The target is a metal-dependent protease of the PAD1/JAB1 superfamily, from Nitrososphaerota.

Target sequence: MNILVLGGNTRELLSSHAAASEPHESCALLFGDEQEDRTVVREVYPARNADESPVSFSISPEELIRGYVKAGEMGLDVVGIFHSHPSSEAAPSGKDRQYMITNPVPWLIYSGIDGSFRAYILDGDIAEIRVC

Starting nanobody, numbered sequentially along the chain: QVQLVESGGGLVQAGGSLRLSCAASGIPLFNAIAAWYRQDPGKQRALVARIRRRRKAQYDDSVKGRFTISRDNAKNTVHLQMNSLKPEDTAVYYCNAKMLFGEPDYWGQGTQVTVSS

Predicted complex (target, then binder):
């Protein structure tokens, strides 16, 4: 089981990014290091929501490549993904679940309703993991 | 534009060795998930080996101890060192790379490995 550790000002950066993107979902790549029992987020790479939608998000292939290049330049891995739900709880949607099947990394979700951060990973089934 | 180019395949006698290489452009393999798959006639592609930064490489049970996957970040290249080759290793080998949320996967054109008895 992974624990997701949010280093530095990660929460503040992500909540500000989410607020600036409203009424659309915001998204970001999470850069850091994977360890045996935890994933440590060290940097946030804000991304544009190519869907421009309050209920879904996507990141263009071009921007994903730029994110990977940036992580490599910093000596970090792309260890997870963030997106926000402006008007719903911090839980995976049906579309999120579809992406999680092929992307078994921590998914960090922020709710604009209650300001909570919750994280999930697909390991057989969707499981909530601790955010520290 | 992402492109993967395999090389290093060929004909080798049983017990011999080959080193497959996959050179990538348009994607930095350093942070991608890179893999080698094999395809037998009439079958779906099957995973042989997979490498991801800061994780142990994964291998199909039939190749553990004989094959080694590795990455050369300076040349943006992934390799498969194939030792102690057996006739049942004969197949087309494909390089595969995947970014998180990068759909679809990226594939090379394949390289033939033929192991004679």

Every structure and outcome here is a computed prediction, not a laboratory measurement.

Q: What is the predicted effect of swapping N31->H in the nanobody's CDR1 loop and G102->F in CDR3?

A: Essentially unaltered binding. Both positions receive rings that could cover more surface, but neither this variant nor the starting design has a reliable placement on the target. The start remains the current lead.

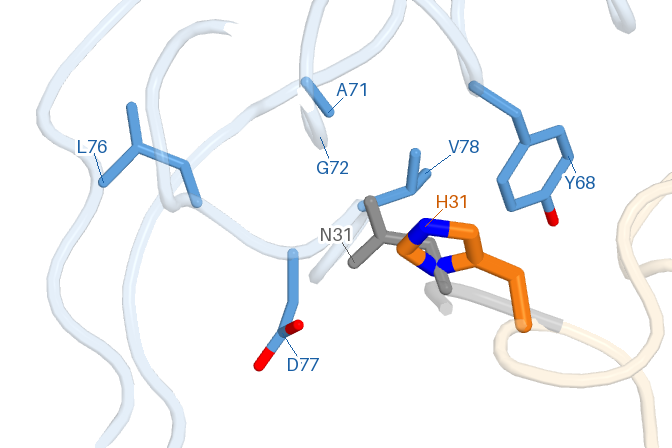
N31->H, with the old side chain gray, the new one orange, and target residues including Y68, A71 and G72 blue. The close-ups each come from a single predicted structure, whose polar contacts are dashed; the text counts only contacts that most of the models share.

Q: Would N31->H alone bind less well than the current lead?

A: Yes, it is predicted to bind less well, so it is set aside. There is no dependable binding geometry to explain why.

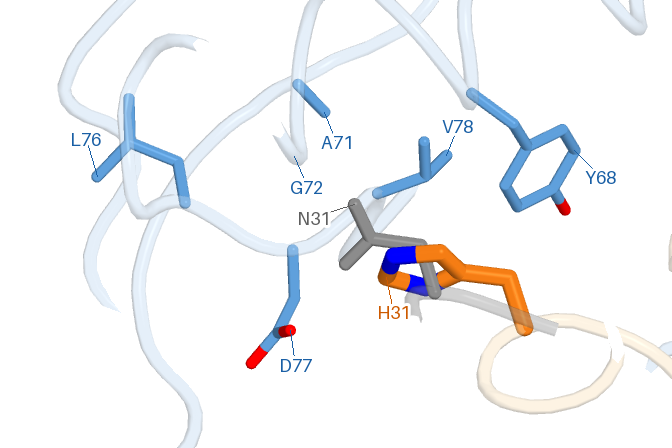
N31->H beside target Y68, A71 and G72.

Q: Compared with the current lead, do G26->Q, F30->Y and R55->L improve binding?

A: No, predicted binding is on a par. The swaps add polar groups to CDR1 and remove a positive charge from CDR2, yet the nanobody's placement stays uncertain. None is kept.

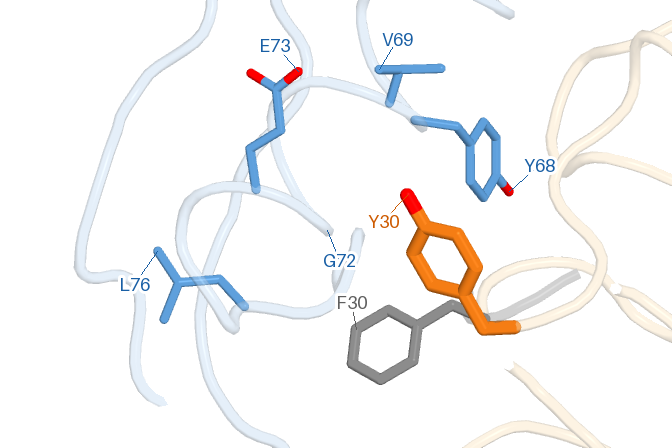
F30->Y near target Y68, V69 and G72.

Q: What is the binding outcome of N31->Q with R55->G?

A: A predicted reduction, and the start stays in the lead. Glutamine lengthens the amide side chain, while glycine removes a charge and loosens the backbone. Without a credible complex, we cannot tell which matters.

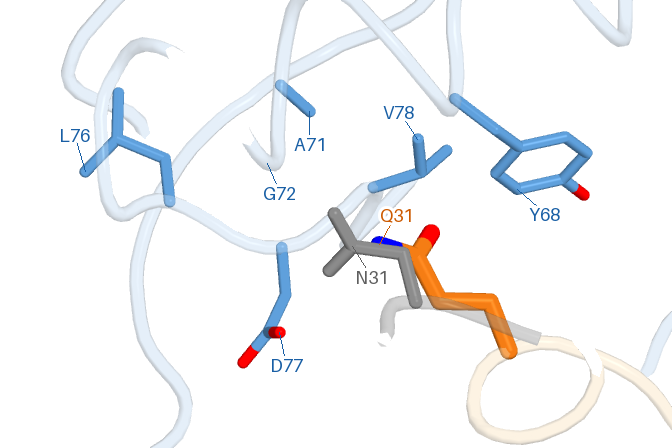
N31->Q beside target Y68, A71 and D77.

Q: Is it true that N31->H, M99->Y and G102->F together leave binding unaffected?

A: No, predicted binding rises, and this variant becomes the current lead. A well-defined interface now appears along a target helix. Binder H31 rests against target Y68 and A71 and hydrogen-bonds to the backbone of Y68 and G72. In CDR3, binder Y99 also meets target Y68, while binder F102 covers target L64, I65 and Y68.

All three new rings thus gather around one target tyrosine, a sensible match for a largely hydrophobic helix face. This variant differs from the first step's only by M99->Y, so tyrosine makes the difference in this background. Whether it would help without the other two swaps is untested.

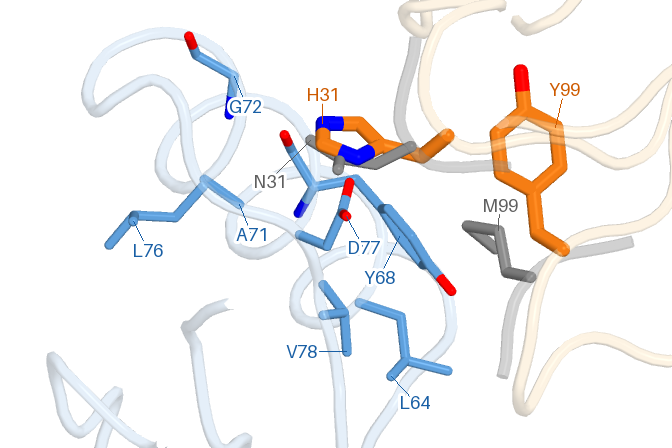
N31->H and M99->Y with target L64, Y68, A71 and G72.

Q: How would you sum up the effect of F30->L, R54->Y and F101->L?

A: Predicted binding is about the same, so the lead stands. Binder position 30 only grazes target D77 either way. Binder R54 hydrogen-bonds to the backbone of target E34, whereas Y54 lies against target E34 and D77 and hydrogen-bonds to the latter. Binder H31 also gains a hydrogen bond to D77 but loses its bond to target G72.

At binder position 101, leucine keeps phenylalanine's packing with target L64 and I81 and its backbone hydrogen bond to target N103. It trades packing against the target's L29 and N103 for the target's Y99 and W107. These gains and losses may roughly cancel.

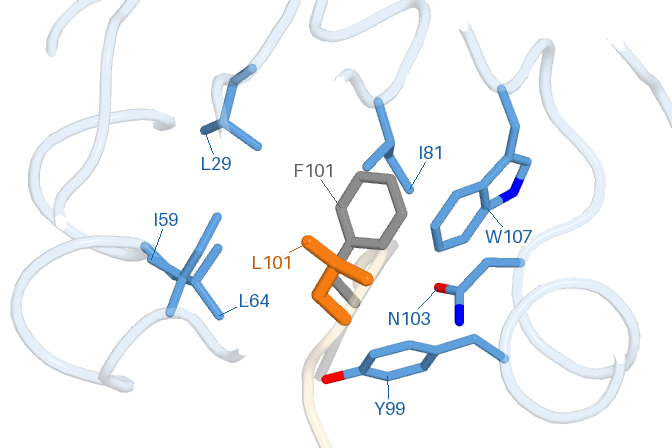
F101->L among target L29, L64, I81 and W107.

Q: Would a variant with G26->S and P104->D bind less well than the current lead?

A: No, it is predicted to bind far better, and both swaps carry forward. Their own contacts hardly explain this. Binder G26 brushes target I65, serine only adds a light touch on V69, and binder position 104 has no lasting contact before or after.

Elsewhere, binder I27 gains target I65, and binder F101 gains target V78 and G80. Binder H31 loses its hydrogen bond to target G72, binder R53 its packing on target D77, and binder E103 its hydrogen bond to target T102. Replacing glycine and proline changes the shapes a backbone can adopt, so the loops may seat their hydrophobic side chains better. Neither swap can be credited alone.

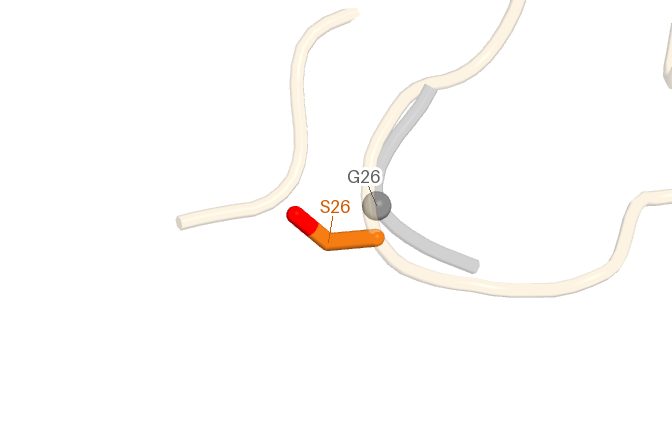
G26->S, with no target residue close enough to draw.

Q: Does the version with R54->I and Y99->Q improve on the current lead?

A: No, predicted binding declines sharply, and the variant, which no longer docks convincingly, is dropped. In the lead, binder R54 hydrogen-bonds to the backbone of target E34 and forms a salt bridge with target D77. An isoleucine side chain can do neither. Glutamine, meanwhile, lacks the ring that binder Y99 lays against target Y68. Either loss, or both, could be responsible.

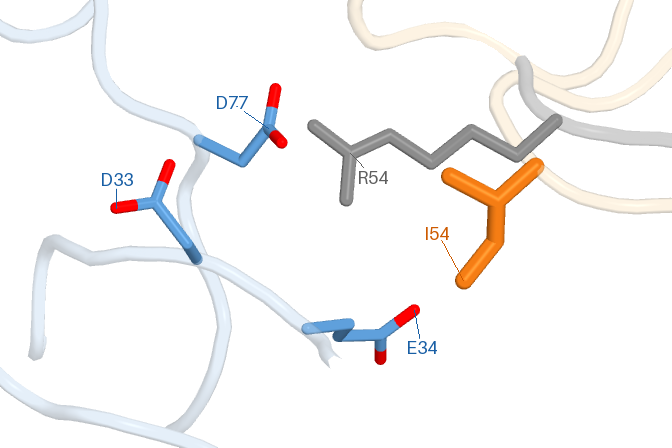
R54->I near target D33, E34 and D77.

Q: What happens to binding with I27->Y, Y99->N and F101->A?

A: A large predicted reduction, with no trustworthy placement, so the lead is unchanged. Binder F101 normally nestles among target L29, L64, V78, G80, I81, N103 and V105, and alanine would probably leave this mostly hydrophobic pocket unfilled. Asparagine removes a ring from beside target Y68, and tyrosine adds bulk where binder I27 meets target I65 and Y68. This step cannot separate the three effects.

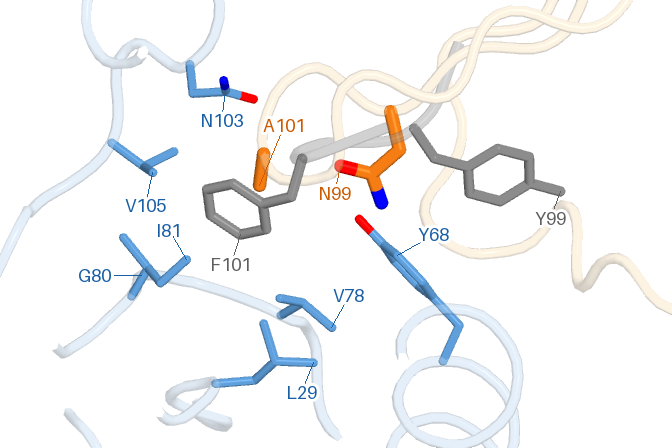
F101->A and Y99->N laid onto the earlier design's pose, with target L29, Y68, V78 and I81.

Q: Is it true that P28->L with F30->R makes no difference to binding?

A: No, binding is expected to rise, and this becomes the current lead. Binder P28 rests on target Y68 and V69, while leucine only skims target G72. Binder F30 hardly reaches target D77, but arginine forms a salt bridge with it. Binder R53 also gains a salt bridge to target E34 and packing against D77. Better charge pairing with this acidic patch is a plausible reason, although neither swap is tested alone.

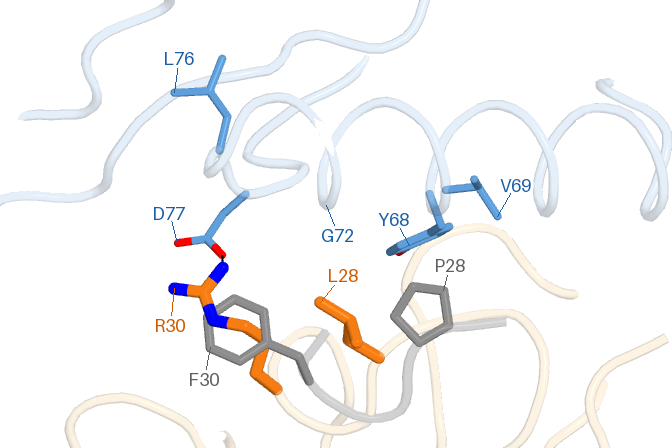
P28->L and F30->R with target Y68, V69, G72 and D77.

Q: What is the binding consequence of R52->T?

A: Enhanced binding is predicted, and the swap joins the lead. Neither arginine nor threonine holds a steady contact with the target, and neighbouring binder R53 actually loses its packing and salt bridge with target D77. The contacts do not explain the gain. Perhaps a smaller, neutral residue eases crowding or repulsion in the very positive CDR2.

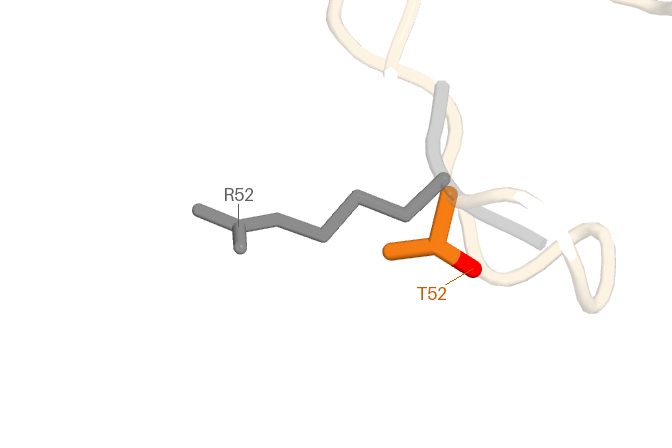
R52->T, with no target residue near enough to show.

Q: Would K56->S, A57->T and D105->P weaken binding relative to the current lead?

A: No, the variant is predicted to bind about as well, and it is not adopted. None of these binder positions engages the target consistently before or after, which may be why losing two charges matters so little.

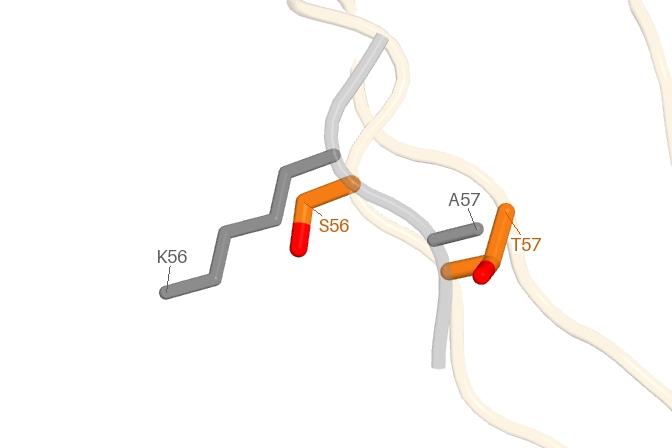
K56->S and A57->T, with no target residue within drawing range.

Q: Is binding better than the current lead's with I33->T, R55->G and D105->P?

A: No, modelled binding is comparable, and the lead holds. The swaps alter polarity, charge and backbone freedom, but old and new residues alike make no persistent target contact.

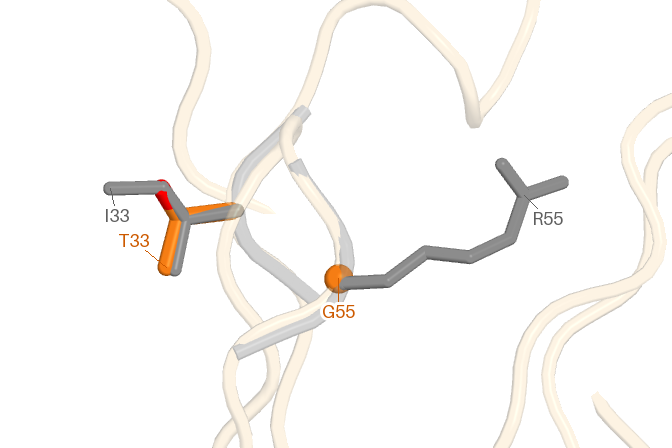
I33->T and R55->G, with no target residue close enough to appear.

Q: What is the outcome of pairing R55->G with K56->S?

A: No meaningful shift in predicted binding, so neither is kept. Both positions lack stable target contacts in either form. Although CDR2 meets acidic target residues, these two positive charges appear dispensable.

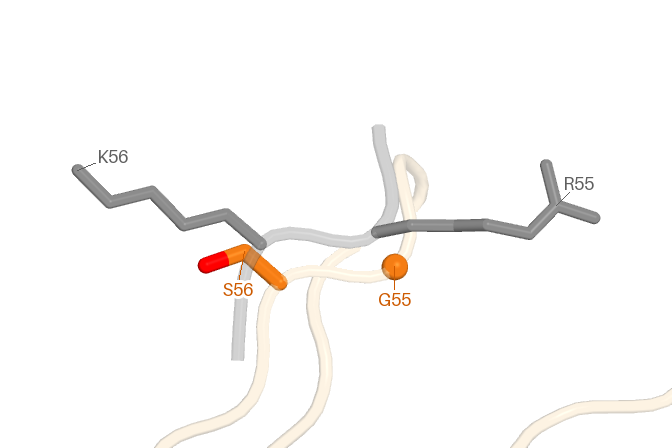
R55->G and K56->S, with no target residue near enough to draw.

Q: Is it true that R30->N with F101->I leaves binding unaffected?

A: No, predicted binding drops steeply, the placement becomes uncertain, and the swaps are discarded. Neutral asparagine cannot reproduce binder R30's salt bridge to target D77. Isoleucine, smaller and branched near the backbone, may fit poorly in binder F101's pocket, which now includes target W107. Leucine at 101 is tolerated in an earlier combination, so loss of the ring is not a sufficient explanation. Shape, the lost charge, or both may matter.

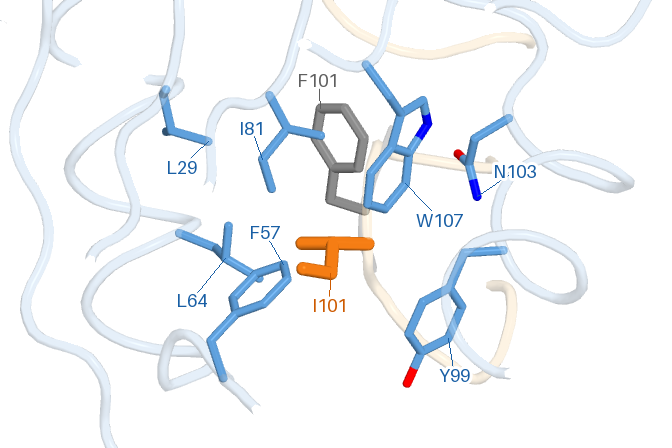
F101->I among target L29, L64, I81 and W107.

The best design overall carries G26->S, P28->L, F30->R, N31->H, R52->T, M99->Y, G102->F and P104->D. It has a confidently modelled interface and is predicted to bind far better than the start.

Final sequence: QVQLVESGGGLVQAGGSLRLSCAASSILLRHAIAAWYRQDPGKQRALVARITRRRKAQYDDSVKGRFTISRDNAKNTVHLQMNSLKPEDTAVYYCNAKYLFFEDDYWGQGTQVTVSS

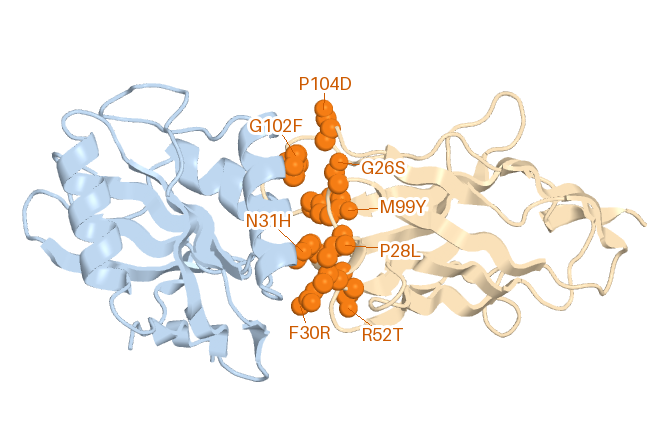
The final complex, with the target pale blue, the binder pale orange and side chains that differ from the start as orange spheres.

The predictions favor a hydrophobic centre built on CDR3. Binder F101 fills the pocket around target L29, L64, I81 and W107, while binder F102 covers target P61, L64, I65 and Y68. Binder L100 lies against target N103 and V105, and the backbones of L100 and F101 hydrogen-bond to target Y68 and N103 respectively. Binder I27, H31 and Y99 surround target Y68, with the clearest evidence supporting tyrosine at 99.

Beside this centre, the predictions favor arginines with specific partners: binder R30 for target D77, R53 for the side chain of target E34, and R54 for its backbone. Away from close contact, they prefer threonine to arginine at binder position 52, and S26 with D104 as a pair. They argue against combinations that put a smaller polar residue at 99, shrink 101 to alanine or isoleucine, or remove the arginines at 30 or 54, although none of those changes is tested alone.